# Reading the interface of a minibinder and a bacterial pleckstrin homology domain

The surface this binder covers runs from a helical stretch rich in leucine and arginine across neighbouring loops to strands bearing acidic side chains. It belongs to a bacterial pleckstrin homology domain-containing protein from Halobacteriales, and the binder is an 80-residue miniprotein with three helices. All structures and outcomes here are predictions, with no affinity measurements behind them.

Target sequence: MASEVHYRETQRYRQPWLWALLAVRPVLALVGLARGTKSKRDVVRELAAFGGVALLLGTARLTTEVRDDALYVKFEPFHRSFRRIPFDDVTGFEATGYSPVRFGGWGFRWTPGTTAYTVSGRSGVEIDRTNDRSTYVGSKRPEELLAAVQEATERTL

Starting binder: SPYYRLFKTPAARALAMKLDDIMYQMLLERIRQKIQIIKETTRQLIEADRRGASKEVLKRLIDEADRNVLELQIMAIMAQ

A model of the two together, with the target as the first chain:
């Protein structure tokens, strides 16, 4: 029987200002072409790069599910299946902010002892594991994610 | 690891949260500064084009604008 999903969160790049900002560089490329500062080949390359970035950001999705047995995390398009963090391996969890000091800088997977799954924002849940490593999962609703993990781990005890 | 256990105390957590906020405010300030640079570069580009500046000058200004916009894009994503 499939595990029941008690909490689900999906994060995507949807902010209109982000997409407007992304479009500025293709516009600059076209201005360069019109003013003779860029060749057609250069503009095609820049538009292809823009298309690649737009496709990546448009398809990028972080899905987090709390099920009966584990926390499931998938970062599309890089992951084709969920990564599983069994509650049996969890020694602790807390809602926390993104920390450059703790994560060794800005962005994804910056600390040697912690794997981070983030799309945007400064909030999430840090999950401590039995092997002295931890996993950070970014969330727009960190208290709700935390509550779901707490309830699920109490049920499996 | 001893550093891992240190970060679990209430005092250490409070310090880490303060450092996080400082780093975030620094990022927002860099974003504001980059926006001003882009505004100035855009003004320079428009004026140069109106005055009939050389292709070399226009290319330099367009390339500068492009780089600054790319950097702003990266910083804006990190601030999300």
């Amino acid at each position: 029987m499939a595990s029941e999903v008690h909490y689900r969160e999906t994060q995507r790049y949807r902010q209109p200002w982000l997409w407007a900002l992304l479009a500025v560089r293709p516009v600059l490329a076209l201005v360069g072409l019109a003013r003779g500062t860029k060749s057609k080949r250069d503009v095609v390359r820049e538009l292809a790069a823009f298309g690649g970035v737009a496709l990546l950001l448009g398809t990028a999705r972080l899905t987090t599910e709390v099920r009966d047995d584990a926390l499931y995390v998938k970062f599309e398009p890089f992951h084709r299946s969920f990564r599983r963090i069994p509650f049996d391996d969890v020694t602790g969890f807390e809602a926390t902010g993104y920390s450059p000091v703790r994560f060794g800088g800005w962005g994804f997977r910056w600390t040697p002892g912690t794997t981070a799954y983030t799309v945007s924002g400064r909030s999430g849940v840090e999950i401590d594991r039995t092997n002295d490593r931890s996993t950070y999962v970014g969330s727009k609703r960190p208290e709700e994610l935390l509550a779901a993990v707490q309830e699920a781990t109490e049920r499996t005890l | 690891s001893p550093y891992y256990r240190l970060f679990k105390t209430p005092a250490a957590r409070a310090l880490a949260m303060k450092l996080d906020d400082i780093m975030y405010q620094m990022l927002l300030e860099r974003i504001r500064q980059k926006i001003q640079i882009i505004k100035e570069t855009t003004r320079q580009l428009i004026e140069a084009d109106r005055r009939g500046a050389s292709k070399e000058v226009l290319k330099r200004l367009i390339d500068e604008a492009d780089r600054n916009v790319l950097e702003l894009q990266i910083m804006a994503i990190m601030a999300q």

Each candidate makes substitutions in the reference, the best binder so far, and is compared with it. Target residues are labelled as such; all others belong to the binder.

## The target's loops and their surroundings

Problem: Tyr4, in the first helix, grazes target Asp128 and Asp132. Asp20, in the second, rests against target Ser99 and hydrogen-bonds to it. What do Y4L and D20L do together?

Solution: The candidate ranks far worse, and the prediction cannot place it reliably. Leucine's side chain cannot hydrogen-bond to serine, a plausible cost, although either substitution could be responsible.

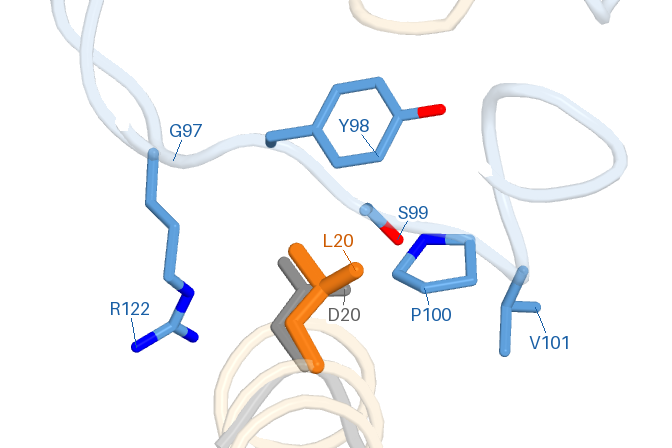
D20L laid onto the earlier design's pose near target Ser99, Pro100 and Val101, with the old side chain gray, the new one orange and target residues blue. Here and below, any dashes link polar atoms that lie close in one sampled model; only those that persist from model to model count as bonds in the text.

Problem: Lys59, early in the third helix, lies against target Thr37. How does K59I fare?

Solution: It is expected to be a much weaker binder, with no dependable placement on the target. A stiff, branched isoleucine may suit this loop less well than a flexible lysine with a charged tip.

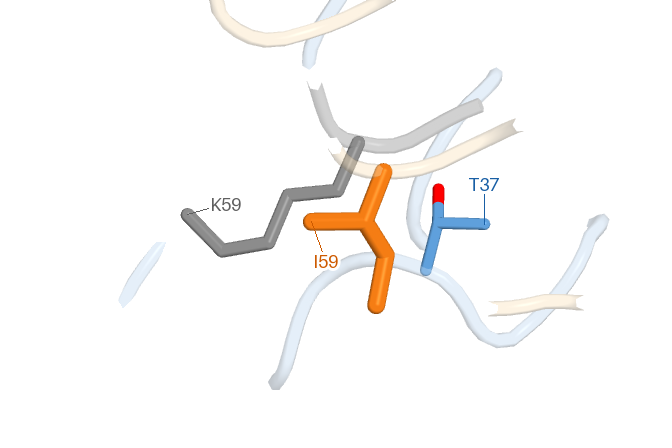
K59I beside target Thr37.

Problem: Arg5 in the first helix has no consistent partner, while Asp21 in the second brushes target Arg122. What follows from R5Y with D21E?

Solution: The pair ranks better and becomes the reference. Tyr5 sits against target Asp132 and hydrogen-bonds to it, Glu21 still only brushes target Arg122, and Ile62 gains contact with target Val31. The tyrosine's bond may help, but neither substitution is tested alone.

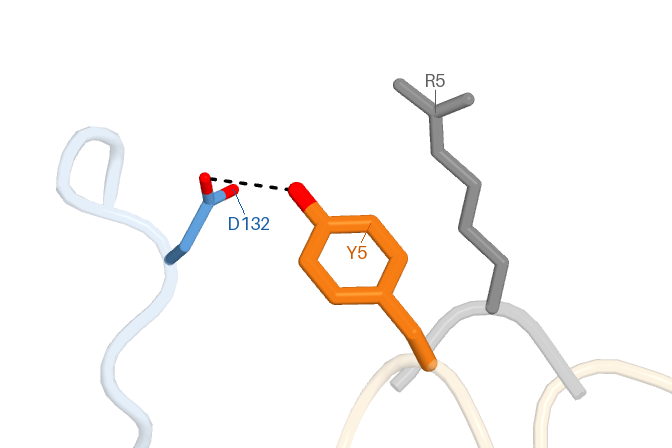
R5Y beside target Asp132.

Problem: Leu45, in the second helix, makes only glancing contact with target Leu28. What happens with L45A?

Solution: This candidate comes out far behind in the prediction and has no reliable bound arrangement. So faint a contact does not explain the result; perhaps the leucine helps hold the binder's own helices together.

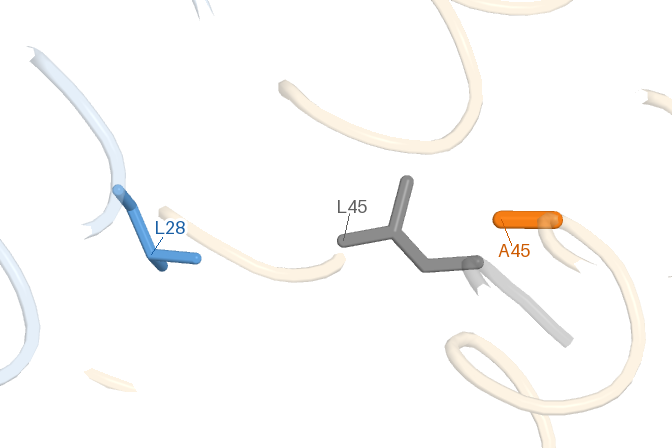
L45A beside target Leu28.

## The middle of the third helix

Problem: Asp20 lies against target Ser99 and Val101, hydrogen-bonding to the serine and to the valine's backbone. Gln73 rests on target Leu21 and bonds to its backbone. How do D20H and Q73Y compare with the reference?

Solution: Together they are predicted to impair binding greatly. No trustworthy complex emerges. The bulkier rings may be unable to reproduce those hydrogen bonds, though their effects cannot be separated.

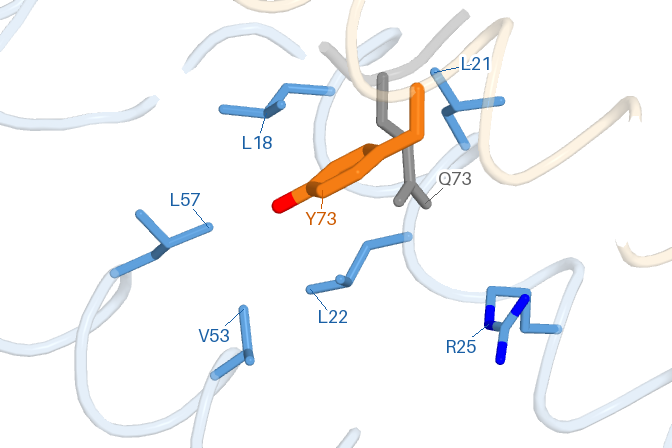
Q73Y among target Leu18, Leu21, Leu22 and Arg25.

Problem: Tyr4 skims target Asp128 and Asp132, and Asp66 forms a salt bridge with target Arg25. What is the effect of Y4H with D66Y?

Solution: The candidate ranks worse. His4 has no lasting contact, whereas Tyr66 hydrogen-bonds to the backbone of target Arg25 and Ala29 and also meets target Leu28, Lys38 and Glu46. Asp63 gains a salt bridge to target Lys38, but Leu58, Ile62 and Leu70 lose their target contacts. The gains may not repay the lost packing and the charge pair at position 66, and His4 could also contribute.

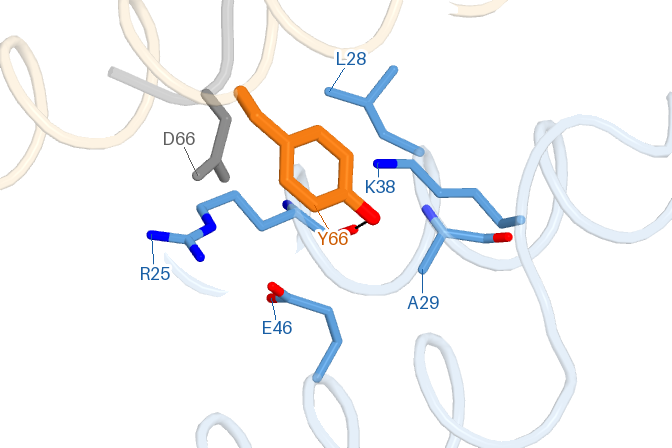
D66Y among target Arg25, Leu28, Ala29, Lys38 and Glu46.

Problem: Glu71 sits in the third helix without a persistent target contact. Where does E71I rank?

Solution: It comes out ahead in the prediction and is carried forward. Ile71 has no persistent partner either, so contacts do not explain the gain. A nonpolar side chain here might stabilize the binder's own fold.

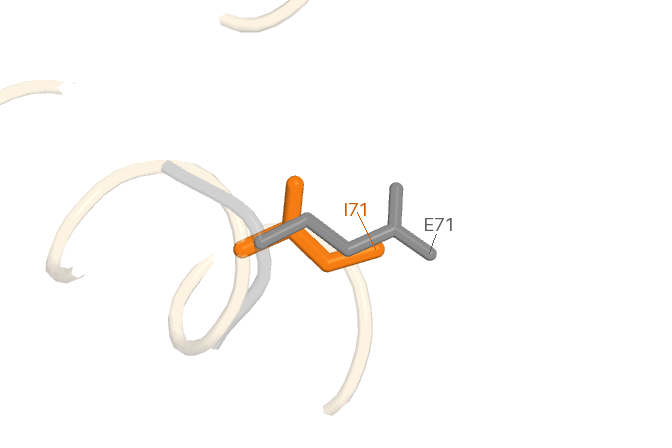
E71I, with no target residue close enough to be drawn.

Problem: Asp63, in the third helix, is just within reach of target Lys38. What does D63Q do?

Solution: It ranks much worse, and its position on the target is uncertain. Asp63 forms a salt bridge with that lysine in the starting design, so its negative charge may matter even when direct contact is slight.

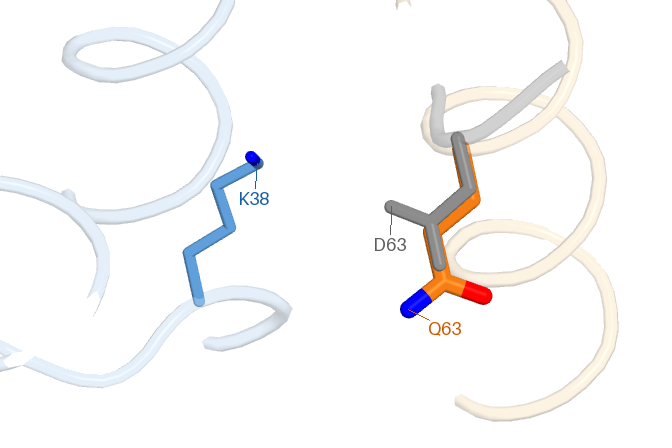
D63Q beside target Lys38.

Problem: Ala16, in the second helix, nestles against target Val101 and Arg102, while Asp66 pairs with target Arg25. What comes of A16Q with D66N?

Solution: A much weaker binder is expected, and no convincing complex is found. Glutamine may crowd the space alanine occupies, and asparagine keeps aspartate's shape but loses its charge. Either could account for the drop.

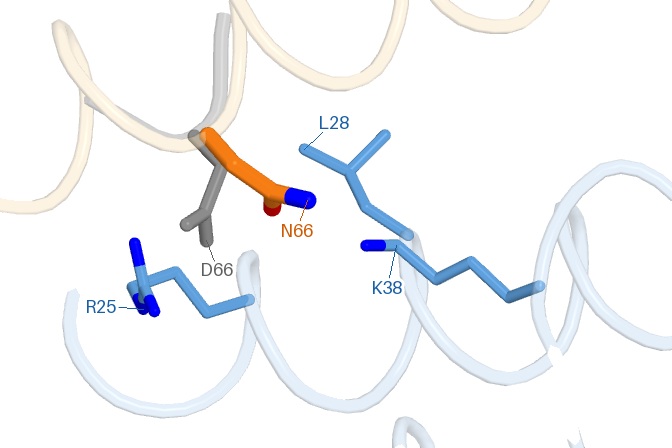
D66N near target Arg25, Leu28 and Lys38.

## Toward the ends of the long helices

Problem: Early in the second helix, Arg13 forms a salt bridge with target Glu94 but lies near the like charge of target Arg102. Ala16 touches target Val101 and Arg102. How do R13V and A16E fare?

Solution: They come out behind in the prediction. Val13 has no regular partner, Glu16 keeps only target Val101, and contacts from Phe7 to target Arg102 and from Gln73 to target Arg25 disappear. Losing the bridge or enlarging position 16 may outweigh any relief from repulsion.

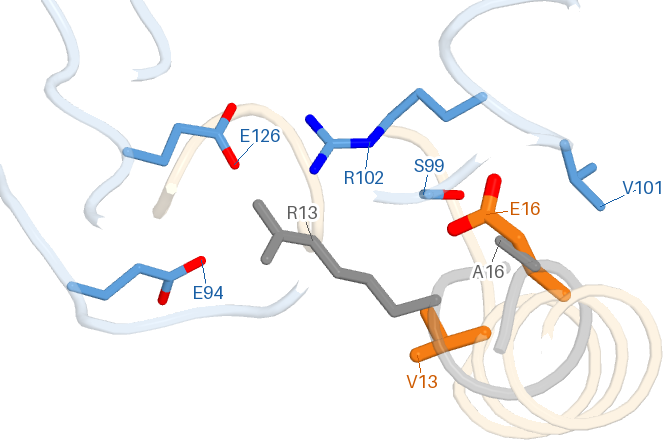
A16E and R13V near target Glu94, Val101 and Arg102.

Problem: Lys55, at the start of the third helix, touches target Gly36. The terminal Gln80 hydrogen-bonds to target Gln15 and lies against target Trp17 and Ser120. What do K55Q and Q80N do?

Solution: The pair ranks far worse. Gln55 bonds to the backbone of target Arg35, while Asn80 keeps the old contacts and adds a backbone bond with target Gly121. Ile62 and Asp63 also gain contacts, but Ala16 leaves target Val101 and Arg102, and Leu58 leaves target Arg35. That lost packing may matter, though it does not clearly explain so large a drop.

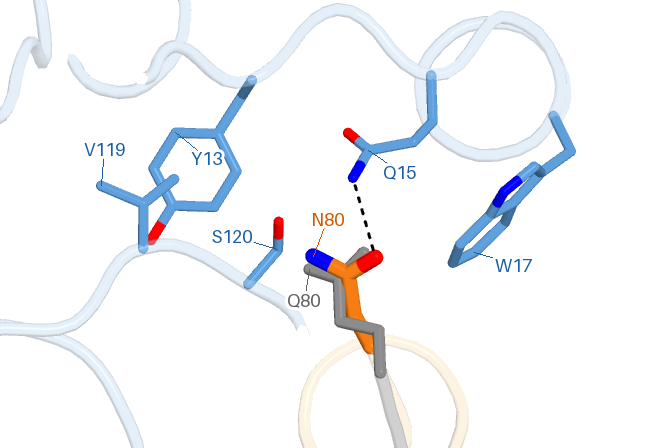
Q80N near target Gln15, Trp17 and Ser120.

Problem: Ile77, late in the third helix, rests on target Leu18. What follows from I77F?

Solution: It is predicted to improve binding and joins the reference. Phe77 lies against target Tyr13 and Trp110, while Lys55 loosens from target Gly36. The larger ring probably benefits from reaching aromatic partners that isoleucine does not engage.

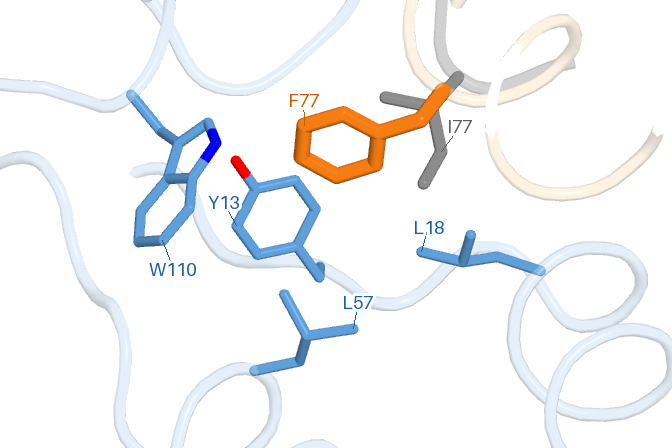
I77F among target Tyr13, Leu18, Leu57 and Trp110.

Problem: Asp20 lies along target Ser99, Pro100 and Val101 with its hydrogen bonds intact. Asp49, late in the second helix, forms a salt bridge with target Arg35. What happens with D20L and D49S?

Solution: The candidate falls far behind in the prediction. The binder shifts, putting Leu20 against target Phe103 and Gly104, while Ser49 only grazes target Arg35. Phe7 and Arg13 now meet target Pro112, and Arg13 loses its bridge to target Glu94. One or both aspartates may help fix the binder's alignment.

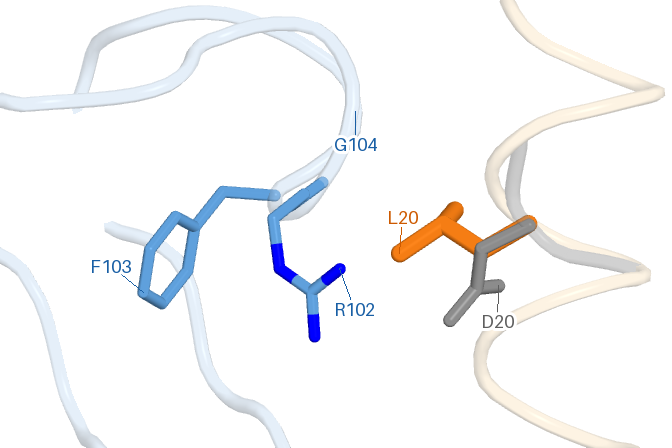
D20L near target Arg102, Phe103 and Gly104, with the old binder laid onto the new pose.

## Along the third helix

Problem: Gln73 contacts target Leu21 and Arg25, hydrogen-bonding to the leucine's backbone. How does Q73F compare?

Solution: It is expected to be a weaker binder. Phe73 settles among target Leu18, Leu21 and Leu22, and Phe77 gains target Leu57, but Ala65 loses target Leu28. Phenylalanine cannot make glutamine's hydrogen bond, which may be worth more than extra nonpolar contact even among leucines.

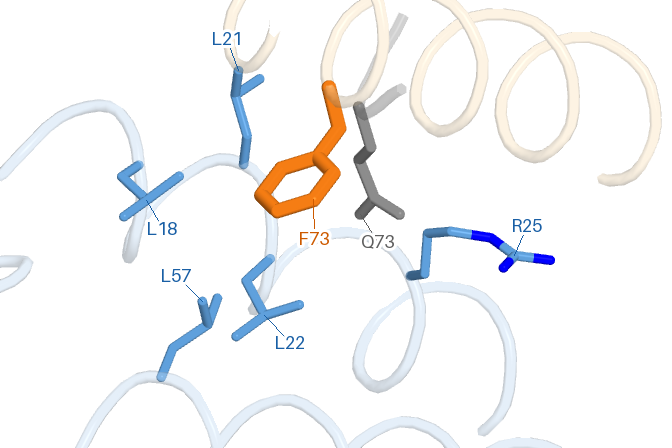
Q73F among target Leu18, Leu21, Leu22 and Arg25.

Problem: Lys55 now skims target Arg35, Gly36 and Thr37, while Leu72 sits against target Leu21. What is the effect of K55N with L72I?

Solution: They are predicted to impair binding severely, leaving no credible placement. Asparagine and isoleucine both favor helices less than the residues they replace, and isoleucine's branching could alter the fit. Neither can be singled out.

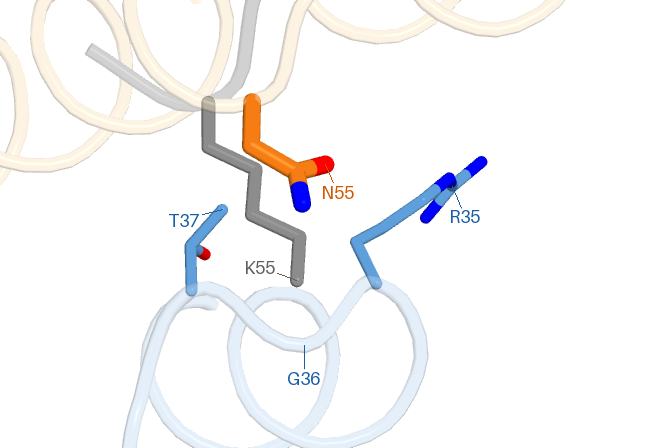
K55N near target Arg35, Gly36 and Thr37.

Problem: Ala79, at the tip of the third helix, lightly touches target Arg109. Where does A79Y rank?

Solution: It ranks about the same and is not kept. Tyr79 only brushes target Arg122. Tyr24 gains contact with target Pro100 and a hydrogen bond to target Trp106, and Lys55 regains target Gly36, but Glu21 loses the salt bridge it now makes with target Arg122 in the reference. These changes may cancel.

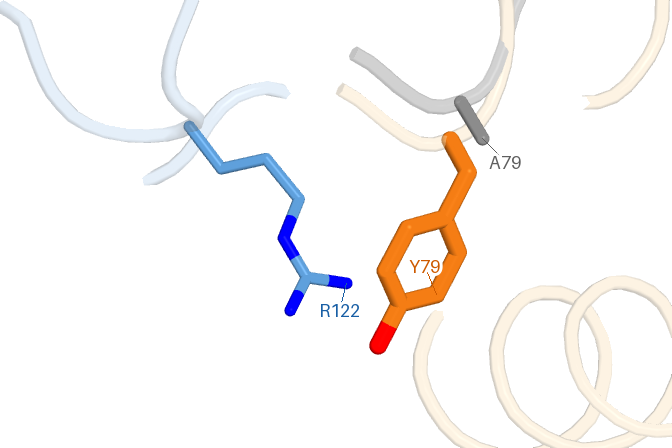
A79Y beside target Arg122.

Problem: Tyr5 has no sustained target contact in the current reference, and Lys59 still rests on target Thr37. What do Y5E and K59Q do?

Solution: The candidate ranks far worse and cannot be placed with confidence. As with K59I, losing the lysine may be costly, but Glu5 could also be repelled by target Asp132.

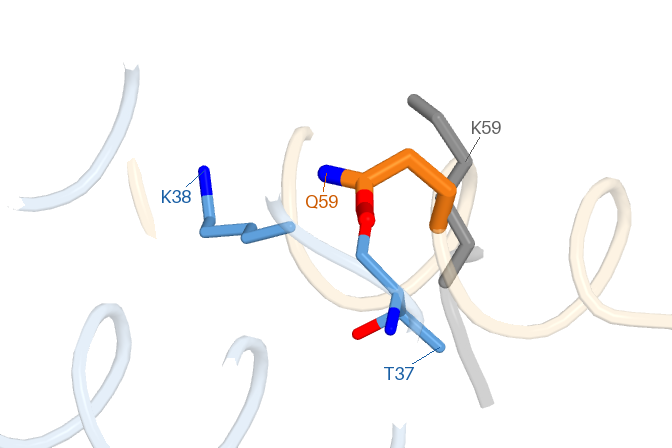
K59Q near target Thr37 and Lys38.

## The whole interface

The best design carries R5Y, D21E, E71I and I77F. It ranks far better than the start, and its interface is predicted with confidence.

Final binder: SPYYYLFKTPAARALAMKLDEIMYQMLLERIRQKIQIIKETTRQLIEADRRGASKEVLKRLIDEADRNVLILQIMAFMAQ

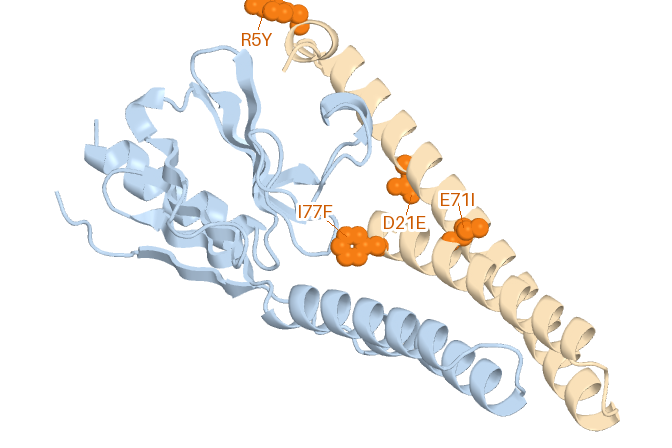
The whole final complex, with the target pale blue, the binder pale orange and side chains that differ from the start as orange spheres.

The predictions favor a largely nonpolar face on the third helix, with Ala65, Val69, Leu72 and Ala76 against target Leu28, Val24, Leu21 and Trp17, respectively. Met23, Leu27 and Met78 gather around target Trp106, although no candidate tests them. Single substitutions support an aromatic ring at 77 for target Tyr13 and Trp110, a hydrogen-bonding glutamine at 73 and lysine at 59. They also favor Leu45, Asp63 and Ile71, despite little or no target contact.

Paired substitutions give less specific support to aspartates at 20, 49 and 66, facing target Ser99, Arg35 and Arg25, along with Arg13 for target Glu94 and a small residue at 16. Tyr5 and Glu21 are favored as a pair. The predictions argue against trading salt bridges or well-placed hydrogen bonds for bulk, and against assuming that a modest swap, such as those at 55, 72 and 80, is harmless.